A helical minibinder against a Lactococcus bacteriocin immunity protein

A tryptophan in a loop near the C-terminus was the most distinctive residue of this site on a bacteriocin immunity protein from Lactococcus. The site also took in a helix bearing both hydrophobic and acidic side chains, and a loop near the N-terminus.

Target sequence: MFYKKEIKFSDGELAFLDSIYNLSMSAEIKSDERNILLSAKKELEKTGNVPKSINDLMNSFRLGAVQRSLSKPVSEFYSKLYQSNSATSGLTKGVALSTALLPIWDS

Starting design, a minibinder of 94 residues: SRAERYERELERLYRAALREIRRLEVLVEDNPLLRQYFGHSARIIEKIAERGYEKILEAIARGEDDEVLDRILRKARRKVSERLRMLRELAENN

A model of the two together, with the target as the first chain:
Amino acid sequence: MFYKKEIKFSDGELAFLDSIYNLSMSAEIKSDERNILLSAKKELEKTGNVPKSINDLMNSFRLGAVQRSLSKPVSEFYSKLYQSNSATSGLTKGVALSTALLPIWDS
Amino acid sequence: SRAERYERELERLYRAALREIRRLEVLVEDNPLLRQYFGHSARIIEKIAERGYEKILEAIARGEDDEVLDRILRKARRKVSERLRMLRELAENN
């Protein structure tokens, strides 16, 4: 209680977490991709540090993205993170992540 | 009216999903991240129902028949069901 801060996540951070949970359960991803995502989930549950988790995941998937070896779901996720990471502020980045990662109805 | 019938169906969907989320929240009450994620999921389900109703109203305005409206309702039900399945998995593996 005394050293715990209540960590509150933005909608963009929760959309990022949504993607991690959904992808880690997908049958369409590769087993090494699943291990990377499960490791990120575990670390995020301990630290609450979403910006670090985004950077670590982008670094972990970067070679596969360059080589076009990522599964389709992970490739789409990586592309959305890359596009959203161009935002210049935390608020703008949060809105961009929520929009990019969590389409409510489309298609 | 047709609009009211589909609104009641979407409201029933939302309320049933919210009840299931509250039941599952007991299993994740010790995990602050999952608790927030479950709250987020409840808001997403509310948005699914709201967007589904918007699509119903748009289809009625276009003169679409009940088969089109039923497809919209089925899509909302599918999206909610998929999210609840994910939440159950997260709660069971917590």
């Amino acid at each position: 209680m005394f050293y715990k801060k209540e960590i509150k996540f933005s909608d963009g951070e929760l959309a990022f977490l949504d993607s991690i949970y959904n992808l880690s359960m997908s049958a369409e991803i590769k087993s090494d991709e699943r291990n990377i995502l499960l490791s990120a989930k575990k670390e995020l549950e301990k630290t609450g540090n979403v910006p670090k988790s985004i950077n670590d995941l982008m670094n972990s998937f970067r070679l596969g993205a360059v080589q076009r070896s990522l599964s389709k779901p992970v490739s789409e996720f990586y592309s959305k993170l890359y596009q959203s990471n161009s935002a210049t502020s935390g608020l703008t980045k949060g809105v961009a992540l929520s929009t990019a990662l969590l389409p409510i109805w489309d298609s | 009216s047709r609009a009211e019938r589909y609104e009641r169906e979407l409201e029933r969907l939302y309320r049933a999903a919210l009840r299931e989320i509250r039941r599952l929240e007991v299993l994740v009450e010790d995990n602050p991240l999952l608790r927030q994620y479950f709250g987020h999921s409840a808001r997403i389900i509310e948005k699914i129902a709201e967007r589904g109703y918007e699509k119903i109203l748009e289809a009625i305005a276009r003169g679409e028949d009940d088969e089109v409206l039923d497809r919209i309702l089925r899509k909302a039900r599918r999206k909610v069901s998929e999210r609840l399945r994910m939440l159950r998995e997260l709660a069971e593996n917590n």

Every structure and every effect on binding described here came from a model's predictions, not from measurement.

The binder faced the target with its second and third helices. Its Arg51, Lys55, Ile72, Lys75, Ala76 and Lys79 surrounded the target's tryptophan, Trp105. Along the target helix, binder Tyr37 and Arg83 engaged Asp18, while binder Met86, Glu89 and Leu90 gathered around Met25. Binder Gln36 hydrogen-bonded to the backbone of the N-terminal loop. Each mutant was compared with its parent, the best design up to that point.

The first mutant changed binder alanine 49 to valine and lysine 79 to leucine, and ranked about the same as the parent. Position 49 had no lasting contact with the target in either form. Leu79, on the third helix, lay against the target's Trp105 as the lysine had, suggesting that either hydrocarbon chain could cover the ring. Neither mutation was kept.

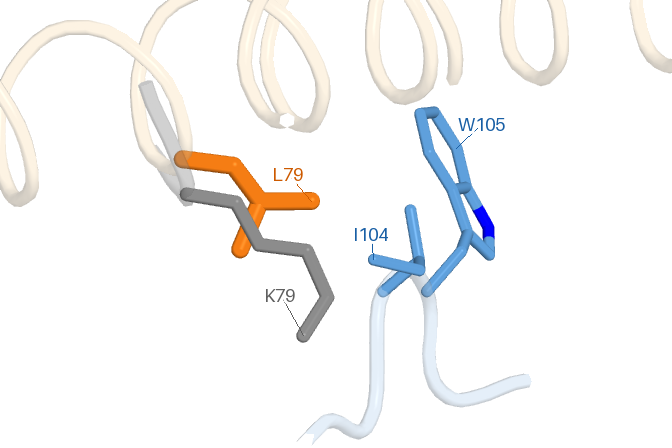
Lysine 79 to leucine beside Ile104 and Trp105, with the old side chain in gray, the new one in orange and the target's residues in blue. The close-ups each come from a single predicted structure, whose polar contacts are dashed; the discussion ignores those that don't recur across predictions.

Changing proline 32 to asparagine together with methionine 86 to valine gave a mutant that ranked better. The proline, in the second helix, had made no consistent contact, whereas Asn32 touched the target's Glu6 and hydrogen-bonded to the backbone of Ile7. Val86 stayed against target Met25 but gave up Asn22, and binder Arg51 gained contact with target Ile104. An amide suits exposed loop backbone, which may explain the gain, although the two mutations were not separated. This mutant became the parent.

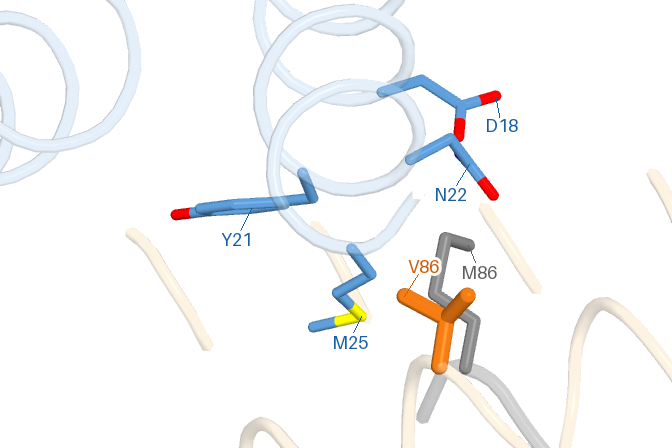
Methionine 86 to valine, with the target's Asp18, Tyr21, Asn22 and Met25.

Mutating glutamate 89 to valine left the ranking essentially unchanged. Both side chains rested on the target's Met25, so the charge appeared dispensable at this part of the third helix. Elsewhere, binder Arg51 lost contact with target Ile104. The parent was retained.

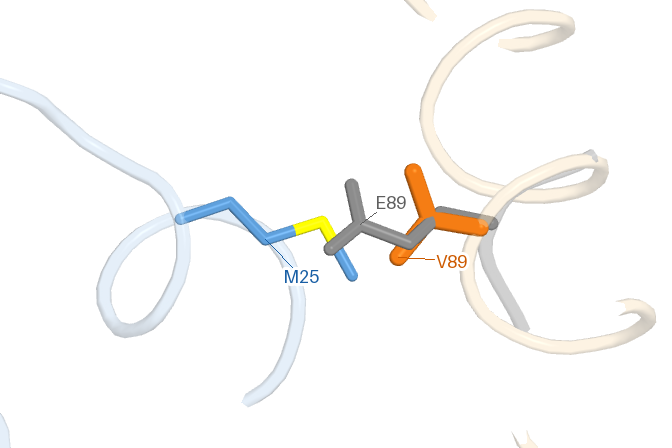
Glutamate 89 to valine, next to the target's Met25.

The mutation of leucine 33 to isoleucine made the design more likely to bind, by the model. Leucine had reached from the second helix to the target's Phe9, Leu17, Leu44 and Glu45. Isoleucine kept all but Leu44, and binder Arg51 again parted from target Ile104. The contacts alone did not explain the improvement, though the β-branched shape may have fitted this largely hydrophobic patch more comfortably. Ile33 was carried forward.

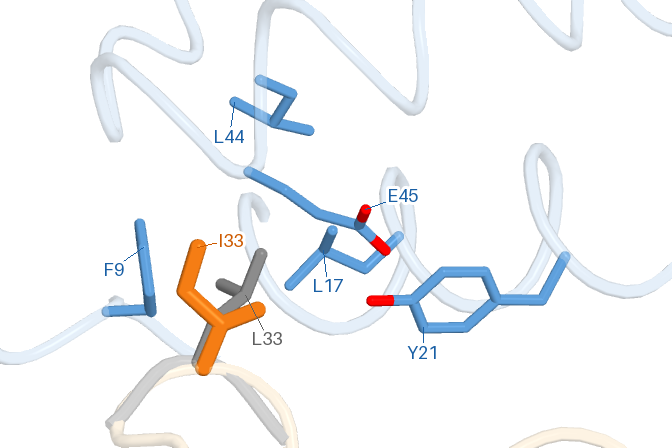
Leucine 33 to isoleucine, among the target's Phe9, Leu17, Tyr21, Leu44 and Glu45.

A mutant combining tyrosine 37 to phenylalanine with leucine 90 to valine ranked worse. Phe37 still lay against the target's Leu17, Asp18 and Tyr21, but without a hydroxyl it could not hydrogen-bond to Asp18. The shorter Val90 kept target Tyr21 and lost Met25. Binder His40 picked up a hydrogen bond to Asp18, while binder Ile33 lost Leu17. Either mutation could have been responsible, and both were dropped.

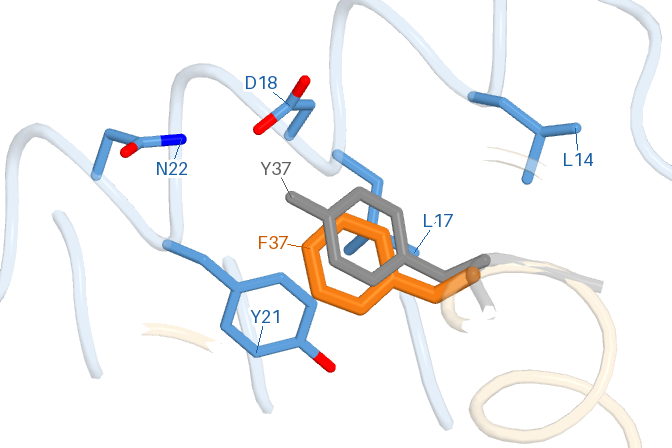
Tyrosine 37 to phenylalanine, with the target's Leu17, Asp18 and Tyr21 and their neighbours.

With histidine 40 changed to phenylalanine and glutamate 89 to valine, the design ranked far better. His40, on the second helix, had touched the target's Leu14 and Leu102. Phe40 kept these and extended to Asp11 and Ala15, laying a nonpolar ring between the target's helix and its C-terminal loop. Binder Arg43 also formed a salt bridge with Asp11, although some packing against target Phe9 and Leu17 was lost. Val89 remained on target Met25 and had made no difference in an earlier parent, so the phenylalanine was the likelier cause. Both mutations passed into the new parent.

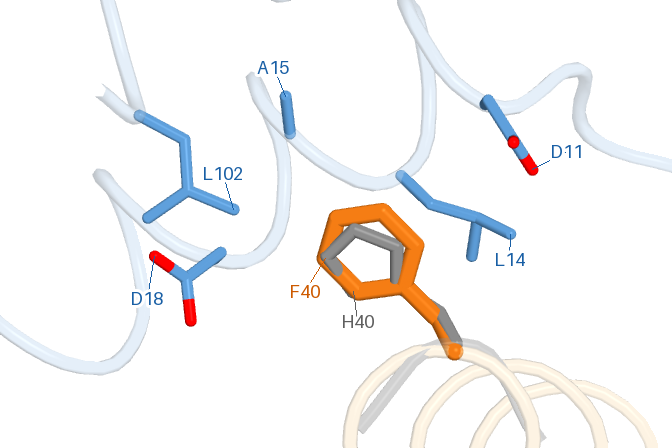
Histidine 40 to phenylalanine, facing the target's Asp11, Leu14, Ala15, Asp18 and Leu102.

Isoleucine 72 to leucine produced a mutant that ranked level with the parent. The isoleucine had sat against the target's Trp105, which the leucine only grazed. With several other binder residues around that ring, this contact was probably expendable. Ile72 stayed.

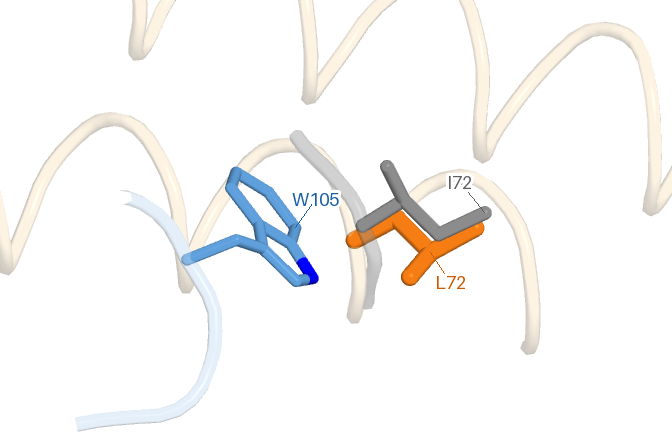
Isoleucine 72 to leucine, near the target's Trp105.

After mutation of leucine 90 to isoleucine, the model judged binding less likely. Leu90 had spanned the target's Tyr21 and Met25, but Ile90 reached only Tyr21, as valine had. Renewed packing of binder Gln36 on target Phe9 and binder Tyr37 on target Leu17 did not make up the difference. Since the two isomers are similarly hydrophobic, side-chain shape seemed to matter here, and the leucine was kept.

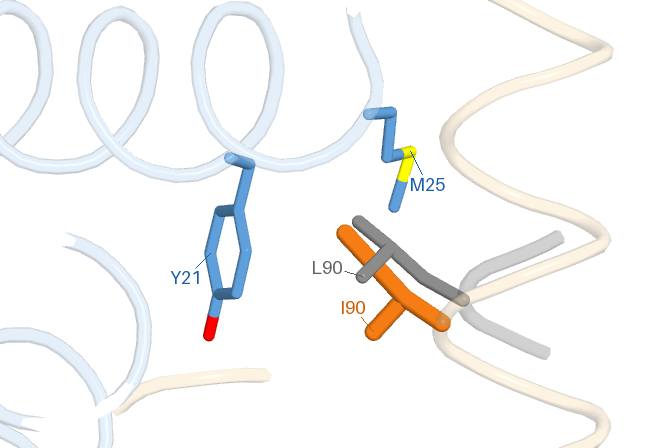
Leucine 90 to isoleucine, with the target's Tyr21 and Met25.

Arginine 83 to methionine, paired with valine 86 to isoleucine, ranked far worse. In the parent, Arg83 formed a salt bridge with the target's Asp18 and Val86 touched Met25. The model could not place the mutant reliably on the target, so its contacts were unknown. Depriving an interface carboxylate of its positive partner was a plausible cause, but crowding by the larger Ile86 could not be excluded. The parent stood.

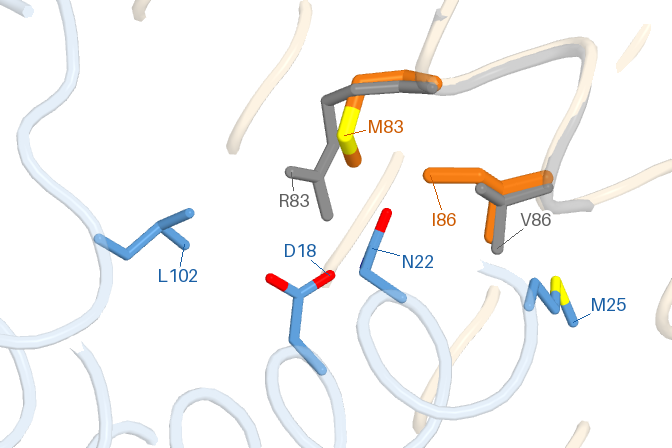
Arginine 83 to methionine and valine 86 to isoleucine, with the mutant laid onto the parent's pose beside the target's Asp18, Asn22, Met25 and Leu102.

Mutating phenylalanine 40 to histidine gave a design that ranked worse. Of the target's Asp11, Leu14, Ala15 and Leu102, the smaller, more polar ring retained only Leu14. Binder Arg43 lost its salt bridge to Asp11, and binder Ile44 came away from Leu102. Because Val89 was still present, this reversal supported the view that Phe40 had contributed to the earlier gain. The parent kept its phenylalanine.

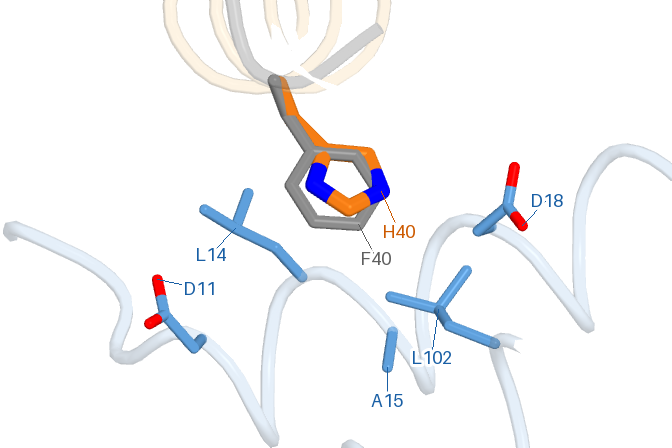
Phenylalanine 40 to histidine, with the target's Asp11, Leu14, Ala15, Asp18 and Leu102.

Phenylalanine 40 to methionine and leucine 90 to phenylalanine together made binding far less likely, by the model. Met40 held the target's Leu14 and Leu102 but exchanged Asp11 and Ala15 for Asp18. Phe90 covered target Tyr21 and Met25 and reached Lys41 as well, so wider contact was no guarantee of a better rank. A flexible chain may have replaced the ring poorly at 40, or a ring may have been too bulky at 90. Neither was adopted.

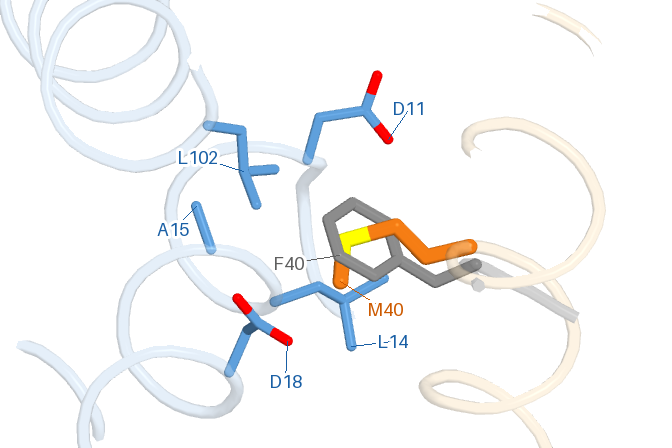
Phenylalanine 40 to methionine, among the target's Asp11, Leu14, Ala15, Asp18 and Leu102.

When isoleucine 33 was changed to phenylalanine, the mutant ranked far worse. The ring preserved the contacts with the target's Phe9 and Glu45 and added Leu44, so no missing contact accounted for the fall. Leucine had also reached Leu44 and had ranked below isoleucine, which suggested that this patch suited a compact side chain better than one that extended further. Ile33 remained.

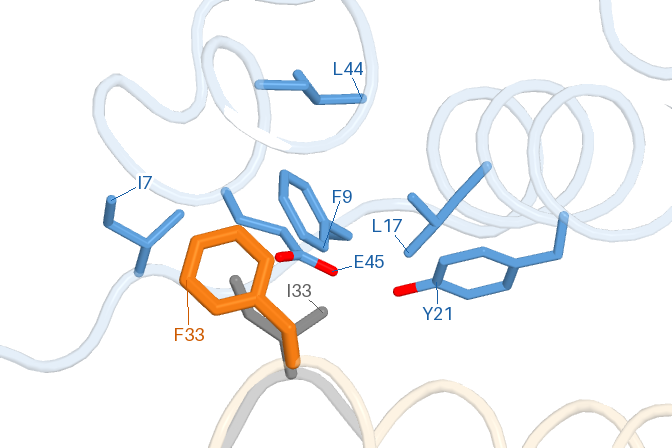
Isoleucine 33 to phenylalanine, with target residues including Phe9, Leu17, Leu44 and Glu45.

The mutant carrying asparagine 32 to arginine and leucine 90 to methionine ranked far below the parent. Arg32 traded the hydrogen bond to the target's Ile7 backbone for packing and a salt bridge with Glu6. Binder Arg35 lost its own bridge to Glu6, so the new ion pair merely replaced an existing one. Met90 touched target Tyr21 but not Met25. The damage could have arisen at either position, and the mutant was set aside.

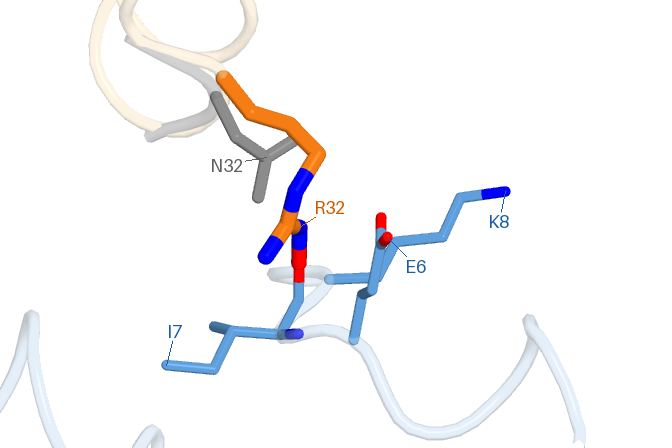
Asparagine 32 to arginine, beside the target's Glu6, Ile7 and Lys8.

Phenylalanine 40 to histidine, this time with isoleucine 48 to arginine, left the design about as likely to bind in the model's estimate. His40 again touched only the target's Leu14. Position 48 went from brushing target Ile104 and Trp105 to brushing Ser107. Binder Ile33 gained target Ile7, while binder Ile44 and Lys47 lost their packing on the C-terminal loop. Arg48 may have offset the cost of the histidine, but the contacts did not show how. The parent was unchanged.

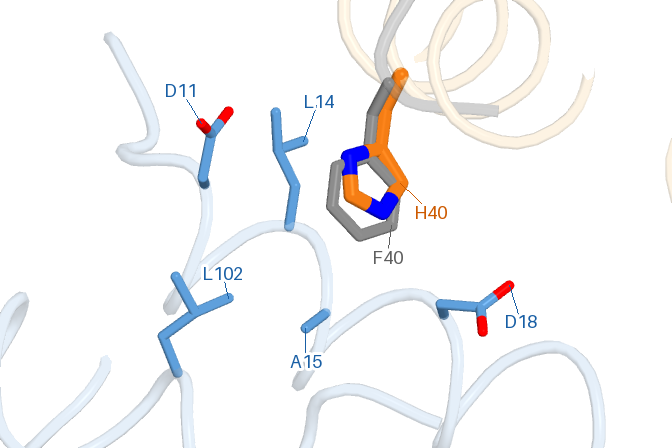
Phenylalanine 40 to histidine in the double mutant, near the target's Asp11, Leu14, Ala15, Asp18 and Leu102.

On its own, phenylalanine 40 to leucine ranked worse. Leu40 maintained the hydrophobic contacts with the target's Leu14 and Leu102 but fell short of Asp11 and Ala15. Nonpolar character thus seemed insufficient without the breadth of the phenyl ring, and Phe40 was retained.

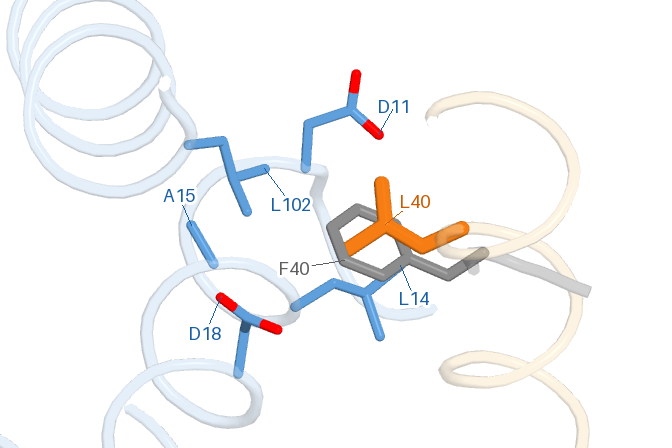
Phenylalanine 40 to leucine, facing the target's Asp11, Leu14, Ala15, Asp18 and Leu102.

Changing arginine 51 to leucine made predicted binding far less likely. Leu51 touched the target's Ile104 and Trp105 just as the arginine had, but the binder as a whole shifted. At the other end of the second helix, Asn32 lost its hydrogen bond to target Ile7, and Ile33 left target Phe9 and Glu45. Binder Gln36 now hydrogen-bonded to target Lys41, and binder Tyr37 bonded to Asn22 and leaned on Met25. The long, charged arginine may have helped to set the binder's position, though its local contacts did not reveal why. The mutation was discarded.

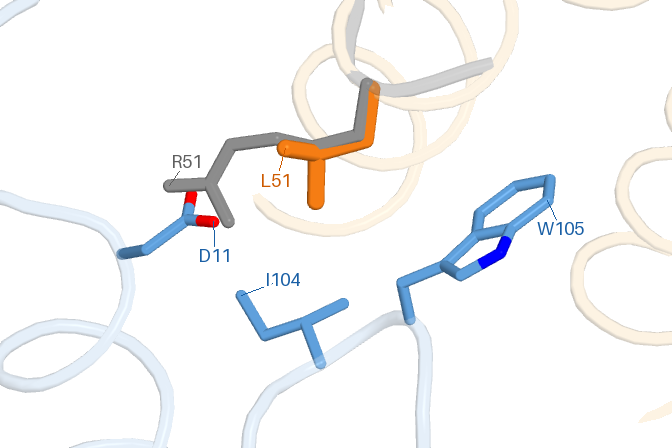
Arginine 51 to leucine, with the parent laid onto the new pose near the target's Asp11, Ile104 and Trp105.

Tyrosine 37 to methionine, made alongside alanine 76 to tryptophan, lowered the ranking. Met37 added the target's Leu14 and Leu17 to the contacts with Asp18 and Tyr21, but lost the hydrogen bond to Asp18, as phenylalanine had. Ala76 had fitted against target Trp105, whereas Trp76 found no stable contact, and binder Lys75 lost its hydrogen bond to the Trp105 backbone. The missing hydroxyl and the added bulk were both plausible causes. Neither mutation went forward.

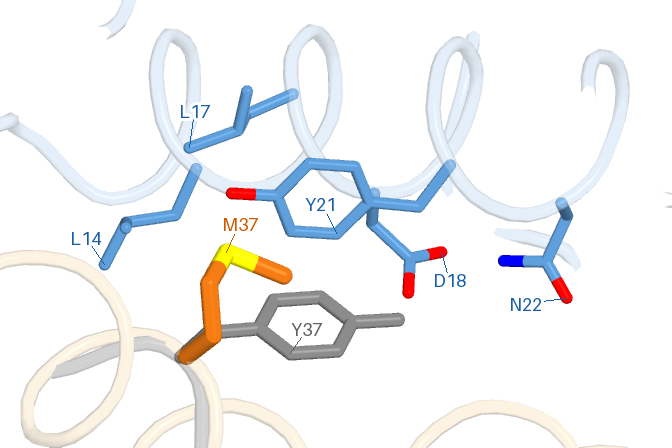
Tyrosine 37 to methionine, with the target's Leu14, Leu17, Asp18, Tyr21 and Asn22.

A mutant with isoleucine 33 to histidine and lysine 55 to valine ranked worse than the parent. His33 still met the target's Phe9 and Glu45, and Val55 still met Trp105, so the contacts left the result unexplained. A polar ring may have suited the Phe9 patch poorly, or valine may have covered the tryptophan less well than the long lysine chain. This mutant was not kept.

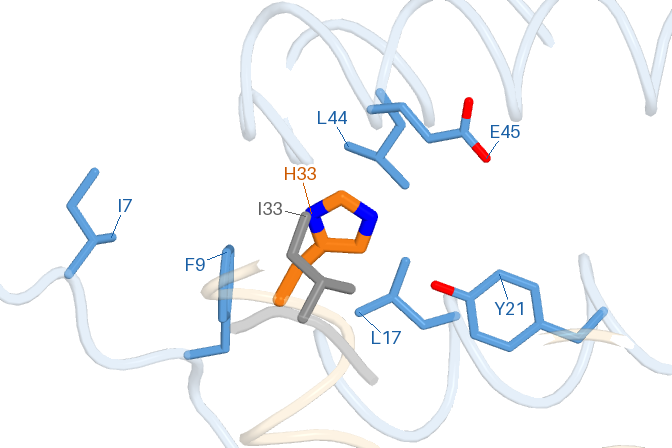
Isoleucine 33 to histidine, with target residues including Phe9, Leu17, Leu44 and Glu45.

The best design overall carried five mutations: proline 32 to asparagine, leucine 33 to isoleucine, histidine 40 to phenylalanine, methionine 86 to valine and glutamate 89 to valine. It ranked far better than the starting design, and its interface was predicted with confidence.

Final sequence: SRAERYERELERLYRAALREIRRLEVLVEDNNILRQYFGFSARIIEKIAERGYEKILEAIARGEDDEVLDRILRKARRKVSERLRVLRVLAENN

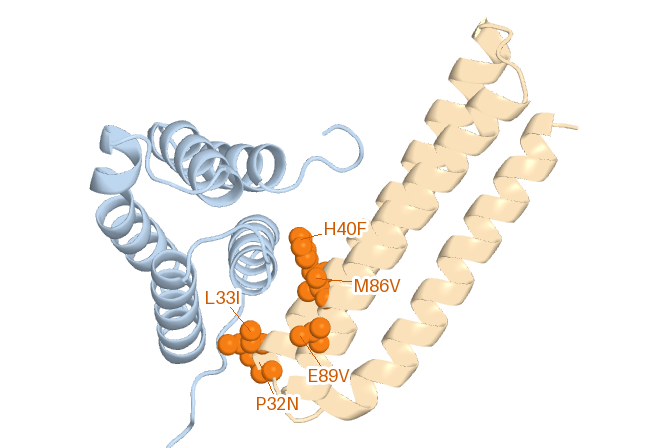
The whole final complex, with the target in pale blue, the binder in pale orange and the side chains that differ from the start as orange spheres.

The predictions favored a binder with closely fitted nonpolar side chains at three positions. These were a phenyl ring at 40 across the target's Asp11, Leu14, Ala15 and Leu102, a compact isoleucine at 33 against Phe9 and Glu45, and a leucine at 90 spanning Tyr21 and Met25. They also favored keeping Arg51 beside target Ile104 and Trp105. With less certainty, since the evidence came from paired mutations, they favored binder Tyr37 and Arg83 as polar partners for target Asp18, an amide at 32 for the Ile7 backbone, and a small residue at 76 against Trp105. Binder positions 49, 72, 79 and 89 tolerated the aliphatic replacements tried. The changes to avoid, by the model, were rings at 33, smaller or more flexible substitutes for Phe40, reshaping Leu90, leucine at 51, and probably any exchange of the polar contacts to Asp18 for hydrophobic ones.